# Nanobody design against A-kinase anchor protein 6-like

The target was A-kinase anchor protein 6-like from Neognathae, possibly a single domain of it.

Target sequence: EFVSKLDELIHWLNEAMETTENWTPPKAETDSLKLYLETHLSFKLNVDSHCALKEAVVEEGRQLLELIVSQKSGLKDMLQMIASQWKELQRQIKRQHSWILRALDIIKAEILATDVSAEDEEGTGSPK

Starting nanobody, numbered sequentially and not by an antibody scheme: EVQLVESGGGLVQAGGSLRLSCVASGITIKGRMMAWYRQPPGNERDWVATIWGRRTNYADSVKGRFTVSRDNAKNTLYLQMNSLEPEDTATYYCWDYRSRIWGQGTLVTVSS

Computed backbone of the complex, before any changes:
């Protein structure tokens, strides 16, 4: 049971981390950013759904460490590596979220600049 | 099927260096959590080093002397062992955490 949970977590976590390695910032275009955001939220939901599995592996691993008398270093290292990779995954999700917020700020500024230009243009060059 | 084949062991003088190789087939080692273990004569297997993605970690007894790495193009895991001591004498095994497969091992003997 522990081994099967561990195997599932390691496989999934490795693929999740590989996915984050391919990430690039979104374009500051409304339609592109909408799709990017939907993908981001779906990925985040998938990661959140694995929190219980990660907690189970960590807890069961800690219990196993208390039971074994010798050679704890390999299991301890494995649990530390899992925790470190989980933390890095969260950091990457936060980084992507920051990229989305920055793209939103750019779109907002462009809309304001367009509205100012359109008002200025209408006020100066609206012949009928 | 998954196979791990270790090589590079041998007899070496204390203070010397060896590089062990673990050639994998049936899996792609890029990004996988893999490890080196060793079994000293008459003892249990001891963890030596782990590599997972860009992270590595080492047992205290080998830190600064041993380096784990991989060559994805050759699908090969390496263990560079420097400043060898007689206490490093063991059969060295590579291990894939996901498949739970050991290699056959390669014997390293360090003489004084």
């Amino acid at each position: 049971e522990f081994v099967s949970k561990l195997d599932e977590l390691i496989h999934w976590l490795n693929e999740a981390m590989e996915t984050t390695e391919n990430w690039t910032p979104p374009k500051a275009e409304t339609d592109s950013l909408k799709l990017y955001l939907e993908t981001h939220l779906s990925f985040k939901l998938n990661v959140d759904s694995h929190c219980a599995l990660k907690e189970a592996v960590v807890e069961e691993g800690r219990q196993l460490l208390e039971l074994i008398v010798s050679q704890k270093s390999g299991l301890k290292d494995m649990l530390q590596m899992i925790a470190s990779q989980w933390k890095e995954l969260q950091r990457q999700i936060k980084r992507q979220h920051s990229w989305i917020l920055r793209a939103l700020d750019i779109i907002k500024a462009e809309i304001l600049a367009t509205d100012v230009s359109a008002e200025d243009e209408e006020g100066t060059g609206s012949p009928k | 099927e998954v196979q791990l084949v270790e090589s590079g062991g041998g007899l070496v003088q204390a203070g010397g260096s060896l590089r062990l190789s673990c050639v994998a087939s049936g899996i792609t080692i890029k990004g996988r959590m893999m490890a080196w273990y060793r079994q000293p004569p008459g003892n249990e297997r001891d963890w030596v080093a782990t590599i997972w993605g860009r992270r590595t970690n080492y047992a205290d007894s080998v830190k600064g002397r041993f380096t784990v790495s991989r060559d994805n193009a050759k699908n090969t895991l390496y263990l560079q062992m420097n400043s060898l001591e007689p206490e490093d004498t063991a059969t060295y095994y590579c291990w894939d955490y996901r498949s739970r497969i050991w290699g056959q091992g390669t014997l390293v003997t360090v003489s004084s």

All structures and effects on binding described here were computed, not measured.

## Round 1: Gly31Tyr

With Gly31Tyr in place, the target was predicted to be engaged about as well as by the starting nanobody, which remained the working design. Gly31 in CDR1 had only grazed the target's Asn14 and Glu18. The tyrosine packed against Glu18 and Glu21, and the binder's Asp46 gained a salt bridge to the target's Lys72. Laying a ring against charged surface residues apparently added little.

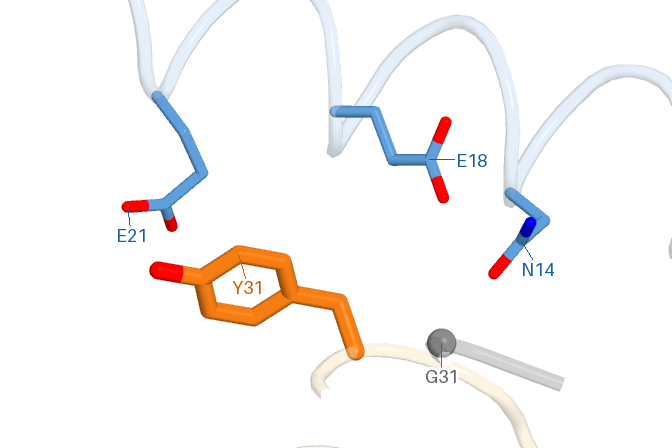
Gly31Tyr near the target's Asn14, Glu18 and Glu21, with the old residue in gray, the new one in orange and target residues in blue. These views use one predicted model apiece and draw its polar contacts as dashes; the text counts only contacts that most of the models share.

## Round 2: Arg98Leu

The binder bearing Arg98Leu was modelled to hold the target about as tightly as the working design, and was not kept. Arg98 in CDR3 had packed against the target's His11 and hydrogen-bonded to it. Leucine gave up the bond but touched both His11 and Ile10. The binder's Tyr97 also reached the target's Leu6, while its Met33 lost the target's Met81. These exchanges seemed to cancel out.

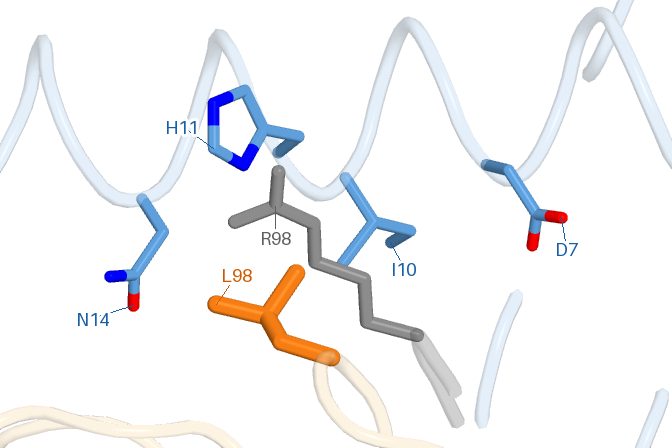
Arg98Leu with the target's Asp7, Ile10, His11 and Asn14.

## Round 3: Trp52Phe + Arg54Asn + Asn57Asp

Trp52Phe + Arg54Asn + Asn57Asp was predicted to impair binding severely and was dropped. All three sat in CDR2. Trp52 had rested against the target's Leu13, Met81, Ile82 and Gln85 and hydrogen-bonded to Asn14. Asn57 had packed against and bonded to the target's Asp77, while Arg54 had no lasting contact. The variant could not be placed reliably on the target, and the loss could not be pinned on one replacement.

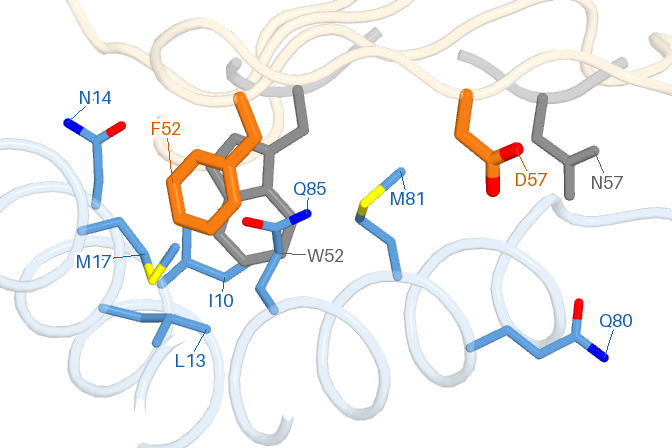
Trp52Phe and Asn57Asp with target residues including Leu13, Asn14, Met81 and Gln85.

## Round 4: Arg55Asn + Asn57Ile + Arg100Val

Arg55Asn + Asn57Ile + Arg100Val was of interest for a large predicted drop in binding, and was discarded. Arg55 in CDR2 had lain against the target's Met81 and Ser84, hydrogen-bonding to the latter, and Arg100 in CDR3 had formed a salt bridge with the target's Asp7. Isoleucine and valine could not reproduce the polar side-chain contacts of Asn57 and Arg100. That may have mattered, but the binding geometry was uncertain and the replacements were not separated.

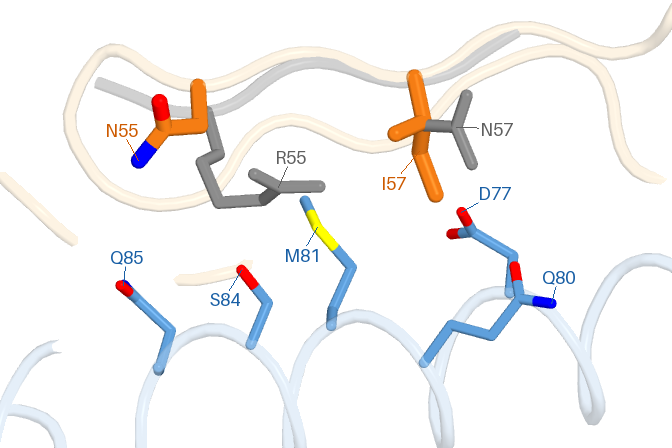
Asn57Ile and Arg55Asn laid onto the earlier design's pose, with the target's Asp77, Gln80, Met81, Ser84 and Gln85.

## Round 5: Thr50Val

For the complex, Thr50Val was a predicted affinity-reducing change and was not adopted. Thr50 in CDR2 had hydrogen-bonded to the target's Asp77 and packed against Met81. Valine has nearly the same shape but no hydroxyl, so it plausibly lost the bond without adding surface in return. No dependable model of the complex emerged to check this.

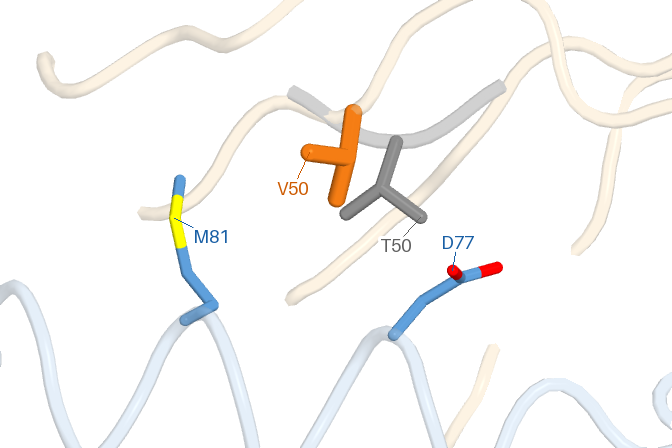
Thr50Val beside the target's Asp77 and Met81.

## Round 6: Thr50Asn

By the calculations, Thr50Asn was a predicted loss for binding, and threonine stayed. Asparagine can donate a hydrogen bond, but its longer, flat side chain may have suited neither the target's Asp77 nor the nonpolar Met81. The bound position was unresolved. Polarity alone did not appear to stand in for threonine.

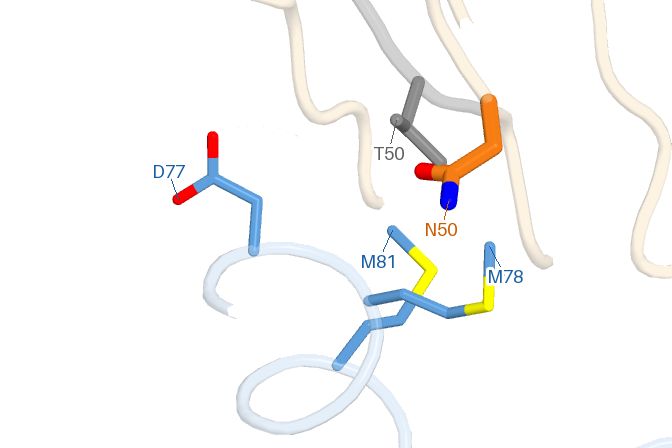
Thr50Asn with the target's Asp77, Met78 and Met81.

## Round 7: Asn57Asp

With Asn57Asp in place, the target was predicted to be engaged worse than by the working design, which was retained. The replacement turned an amide that had bonded to the target's Asp77 into a carboxylate. Repulsion between two acids was a likely cause, although the variant gave no trustworthy structure.

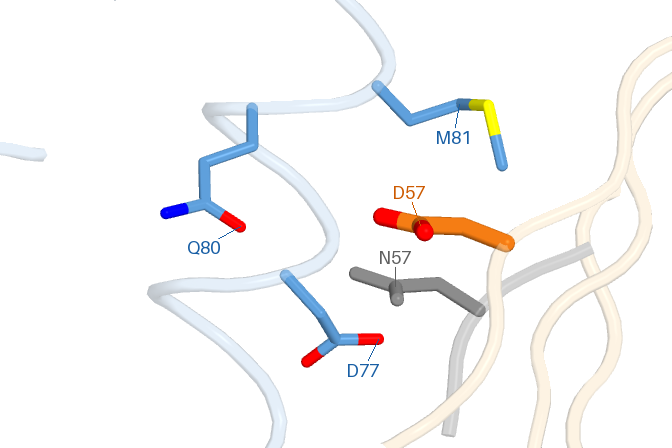
Asn57Asp near the target's Asp77, Gln80 and Met81.

## Round 8: Thr50Ser + Thr56His + Arg100Tyr

The binder bearing Thr50Ser + Thr56His + Arg100Tyr was expected to hold the target far less tightly than the working design, and was set aside. Serine removed a methyl group near the target's Met81, histidine enlarged a CDR2 residue that had only brushed Met81, and tyrosine removed the charge paired with the target's Asp7. Any of these could have contributed, and the modelling did not settle on a bound arrangement.

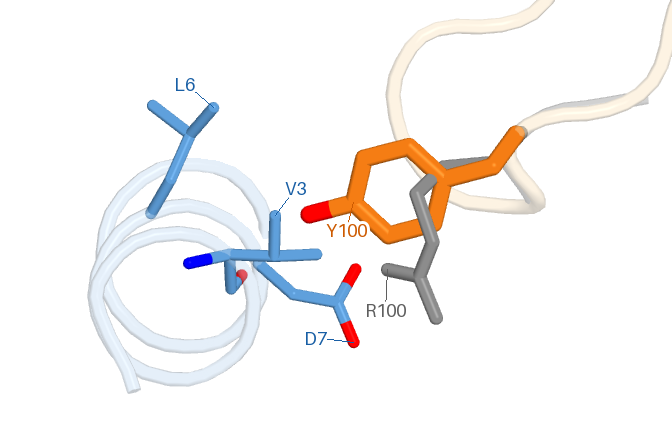
Arg100Tyr laid onto the earlier design's pose, with the target's Val3, Leu6 and Asp7.

## Round 9: Thr56Ala

Thr56Ala was computed to impair binding and was not carried forward. Both threonine and alanine made only glancing contact with the target's Met81, and the binder's Asn57 actually gained packing there. The contacts did not explain the result.

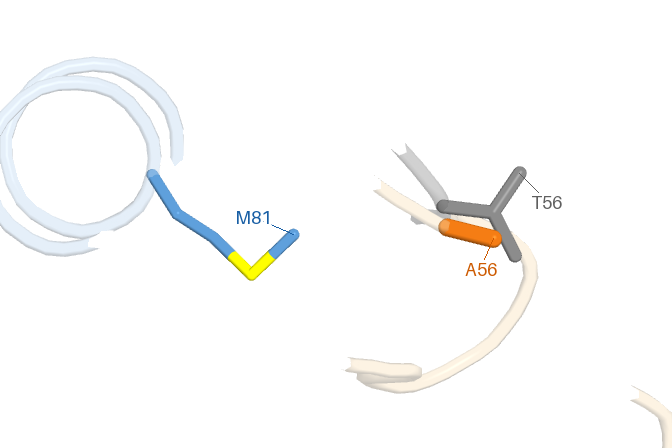
Thr56Ala next to the target's Met81.

## Round 10: Trp52Phe

Trp52Phe on its own was of interest for a predicted weakening of binding, and tryptophan stayed. Its indole had bridged two helical stretches of the target, around Leu13 and Met81. Phenylalanine is smaller and lacks the ring NH that could bond to the target's Asn14. With the surrounding binder residues unchanged, it may have filled the site less well, though its placement was uncertain.

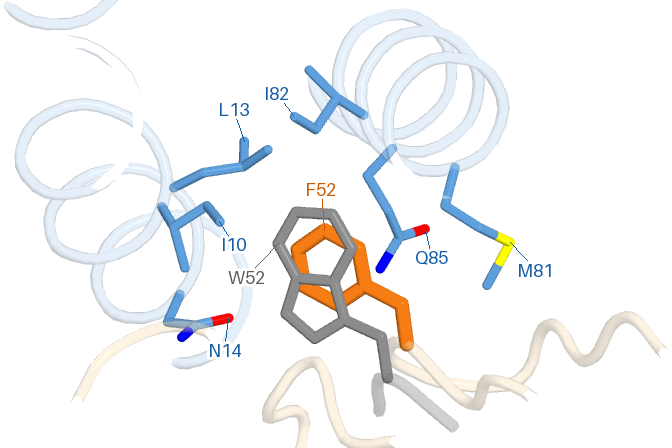
Trp52Phe among the target's Ile10, Leu13, Asn14, Met81, Ile82 and Gln85.

## Round 11: Trp52Met

In the complex, Trp52Met was computed to reduce affinity and was left out. Methionine kept the hydrophobic character but offered neither a flat ring nor a side-chain hydrogen-bond donor. No reliable structure resulted, but a flexible chain was plausibly a poor match for the broad patch the indole had covered.

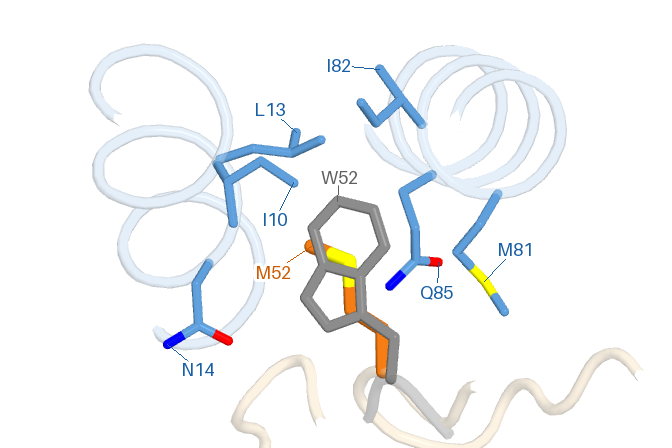
Trp52Met with the target's Ile10, Leu13, Asn14, Met81, Ile82 and Gln85.

## Round 12: Trp52Tyr + Tyr97Phe + Arg98Tyr

On the predictions, Trp52Tyr + Tyr97Phe + Arg98Tyr was a heavy loss for binding, and the starting nanobody remained the working design. The replacements put a hydroxyl into the largely nonpolar site of Trp52, took one from Tyr97, which had packed against the target's Met78, and removed the arginine bonded to the target's His11. The complex was too uncertain to show which mattered.

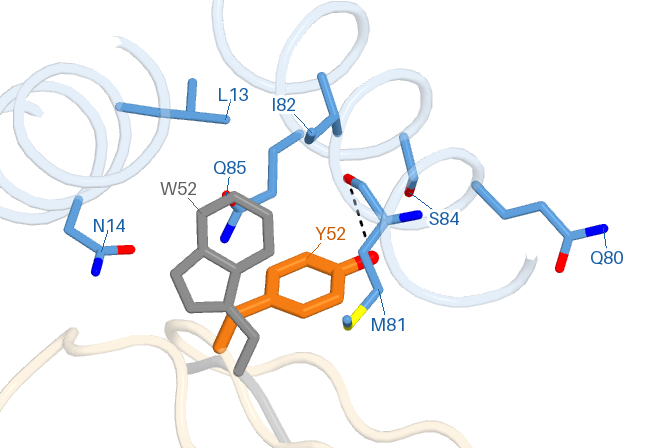
Trp52Tyr with target residues including Leu13, Asn14, Met81, Ile82 and Gln85.

## Round 13: Arg32Met

With Arg32Met in place, the target was predicted to be engaged better, and the variant became the working design. Both residues at this CDR1 position only skimmed the target's Asn14. The contact changes lay elsewhere: the binder's Met33 gained the target's Ile10 and lost Met81, and Trp52 lost its hydrogen bond to Asn14. An uncharged neighbor may have let CDR1 settle toward Ile10, but the contacts gave no clear explanation.

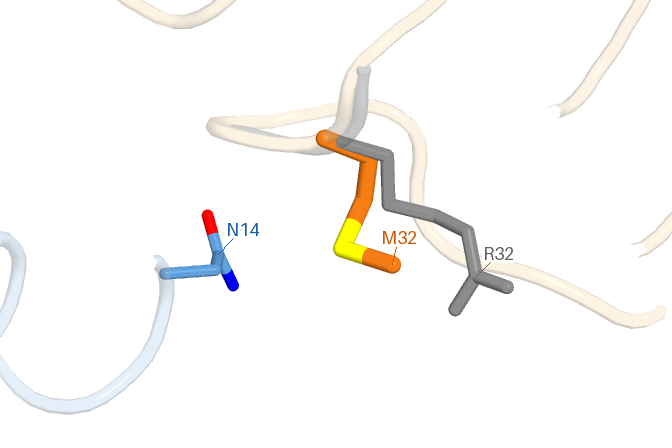
Arg32Met beside the target's Asn14.

## Round 14: Thr50Ser + Asn57Leu + Tyr97Arg

The binder bearing Thr50Ser + Asn57Leu + Tyr97Arg was modelled to hold the target less tightly than the working design, and was not kept. Ser50 lost the hydrogen bond to the target's Asp77 and hardly reached Met81. Leu57 packed against both but could not bond through its side chain. Arg97 added the target's Leu6 and Ile10 to the Met78 contact and formed a salt bridge with Asp7, while the binder's Glu44 touched the target's Lys72. Leaving Asp77 without its partners may have outweighed these additions, though no replacement was isolated.

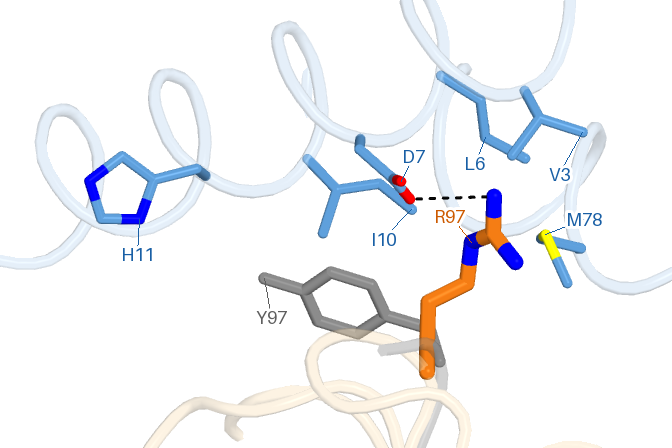
Tyr97Arg with the target's Val3, Leu6, Asp7, Ile10, His11 and Met78.

## Round 15: Arg55Asn

Arg55Asn was predicted to improve binding greatly, and it joined Arg32Met in the working design. Arg55 had been hydrogen-bonding to the target's Ser84 and packing against Gln85. Asparagine packed against Met81 and Ser84 and bonded to Gln85. The binder's Trp52 regained its bond to the target's Asn14, Met32 packed against Asn14, and Glu44 met the target's Lys72.

The shorter, neutral side chain may have let CDR2 seat more closely. The same replacement had been part of round 4, before Arg32Met and with two companions, which showed how little a combined result said about each member.

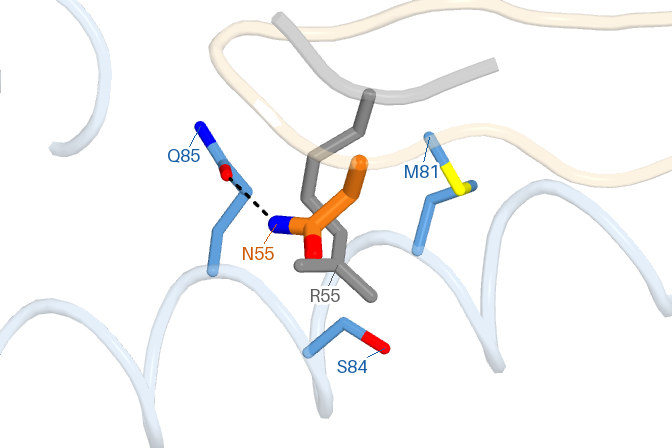
Arg55Asn with the target's Met81, Ser84 and Gln85.

## Round 16: Met33Leu

Met33Leu was of interest for leaving predicted binding about where it was, and methionine stayed. Met33 in CDR1 had packed against the target's Ile10 and Met78, whereas the shorter, branched leucine made no consistent contact. That packing apparently contributed little.

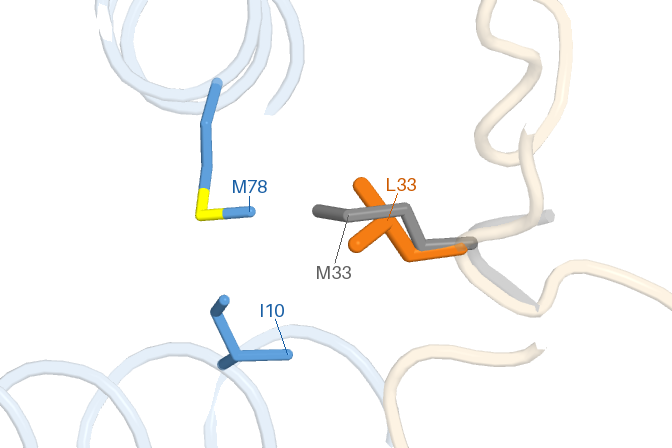
Met33Leu near the target's Ile10 and Met78.

## Round 17: Thr50Phe + Trp52Phe + Arg98Ser

For the complex, Thr50Phe + Trp52Phe + Arg98Ser was a predicted affinity-enhancing change, and all three entered the working design. Phe50 gave up threonine's bond to the target's Asp77 and its Met81 contact, but spread across Gly74, Asp77 and Met78. Phe52 kept the packing against the target's Ile10, Leu13, Asn14, Met81 and Gln85, lost Ile82 and the Asn14 bond, and bonded to Gln85 through its own backbone. Ser98 hydrogen-bonded to the target's His11, where Arg98 no longer had a stable contact.

Elsewhere, the binder's Lys30 gained packing and a salt bridge with the target's Glu18, and Met32 reached Ile10. The binder's Asp46 lost a salt bridge to Lys72, and Asn57 lost its earlier bond and packing with Asp77.

Trp52Phe had lowered predicted binding in round 10, so its effect may have depended on its neighbors. A larger residue at 50 could have complemented a smaller one at 52, while supplying surface that valine, asparagine and serine lacked. None of the three could be credited individually.

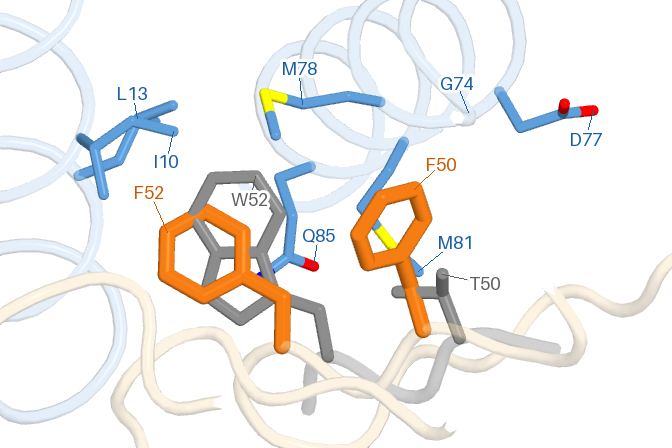
Trp52Phe and Thr50Phe with the target's Ile10, Leu13, Gly74, Asp77, Met78, Met81 and Gln85.

## Round 18: Tyr97Phe

Tyr97Phe came out as a major loss for predicted binding, and tyrosine was retained. By now Tyr97 packed against the target's Leu6, Asp7, Ile10 and Met78 and hydrogen-bonded to both the side chain and backbone of Asp7. Phenylalanine kept only Met78. The binder's Met32 lost Ile10 and Trp95 lost Met78, although Phe50 gained Met81 and Arg100 gained Val3. Since only a hydroxyl was removed, its bonds likely anchored the ring against the target helix.

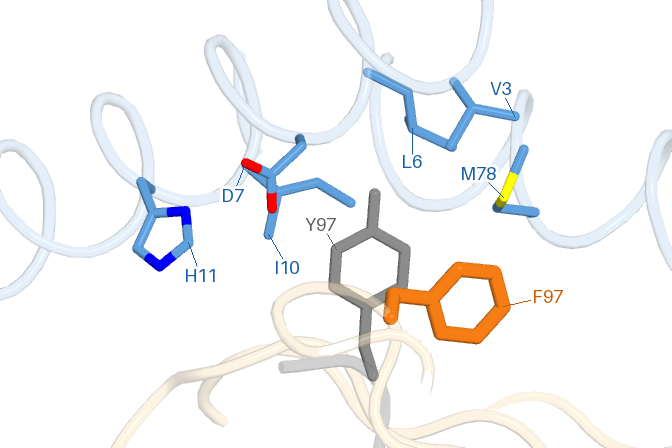
Tyr97Phe with the target's Val3, Leu6, Asp7, Ile10, His11 and Met78.

## Final design and target preferences

The best design came from round 17 and carried Arg32Met + Thr50Phe + Trp52Phe + Arg55Asn + Arg98Ser. Its interface was modelled with confidence, and its predicted binding was far better than at the start.

Final sequence: EVQLVESGGGLVQAGGSLRLSCVASGITIKGMMMAWYRQPPGNERDWVAFIFGRNTNYADSVKGRFTVSRDNAKNTLYLQMNSLEPEDTATYYCWDYSSRIWGQGTLVTVSS

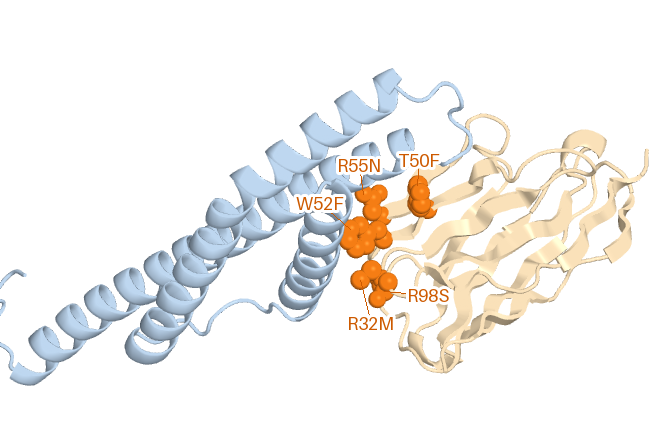
The whole final complex, with the target in pale blue, the binder in pale orange and side chains that differ from the start as orange spheres.

The predictions favored nonpolar cover over the target's Ile10, Leu13, Met78 and Met81, supplied largely by the binder's aromatic residues at 50, 52 and 97. Position 97 called for tyrosine, whose ring packed while its hydroxyl bonded to the target's Asp7. Phenylalanine suited 50 and 52 when introduced together with Ser98. Uncharged residues were preferred to arginine at 32 and 55, with methionine against the target's Ile10, His11 and Asn14, and asparagine against Met81, Ser84 and Gln85.

Polar contacts surrounded this core. The binder's Lys30, Glu44 and Arg100 paired with the target's Glu18, Lys72 and Asp7, respectively, though none was tested alone. Ser98 bonded to the target's His11 and Asn57 to the backbone of Asp77, while framework residues Tyr37 and Trp47 held the target loop from Lys72 to Gly74. Positions 31, 33 and 98 tolerated the single replacements tried.

The predictions argued against removing the Tyr97 hydroxyl, placing an acid at 57 beside the target's Asp77, putting valine or asparagine at 50, trimming Thr56 to alanine, or shrinking Trp52 without other changes.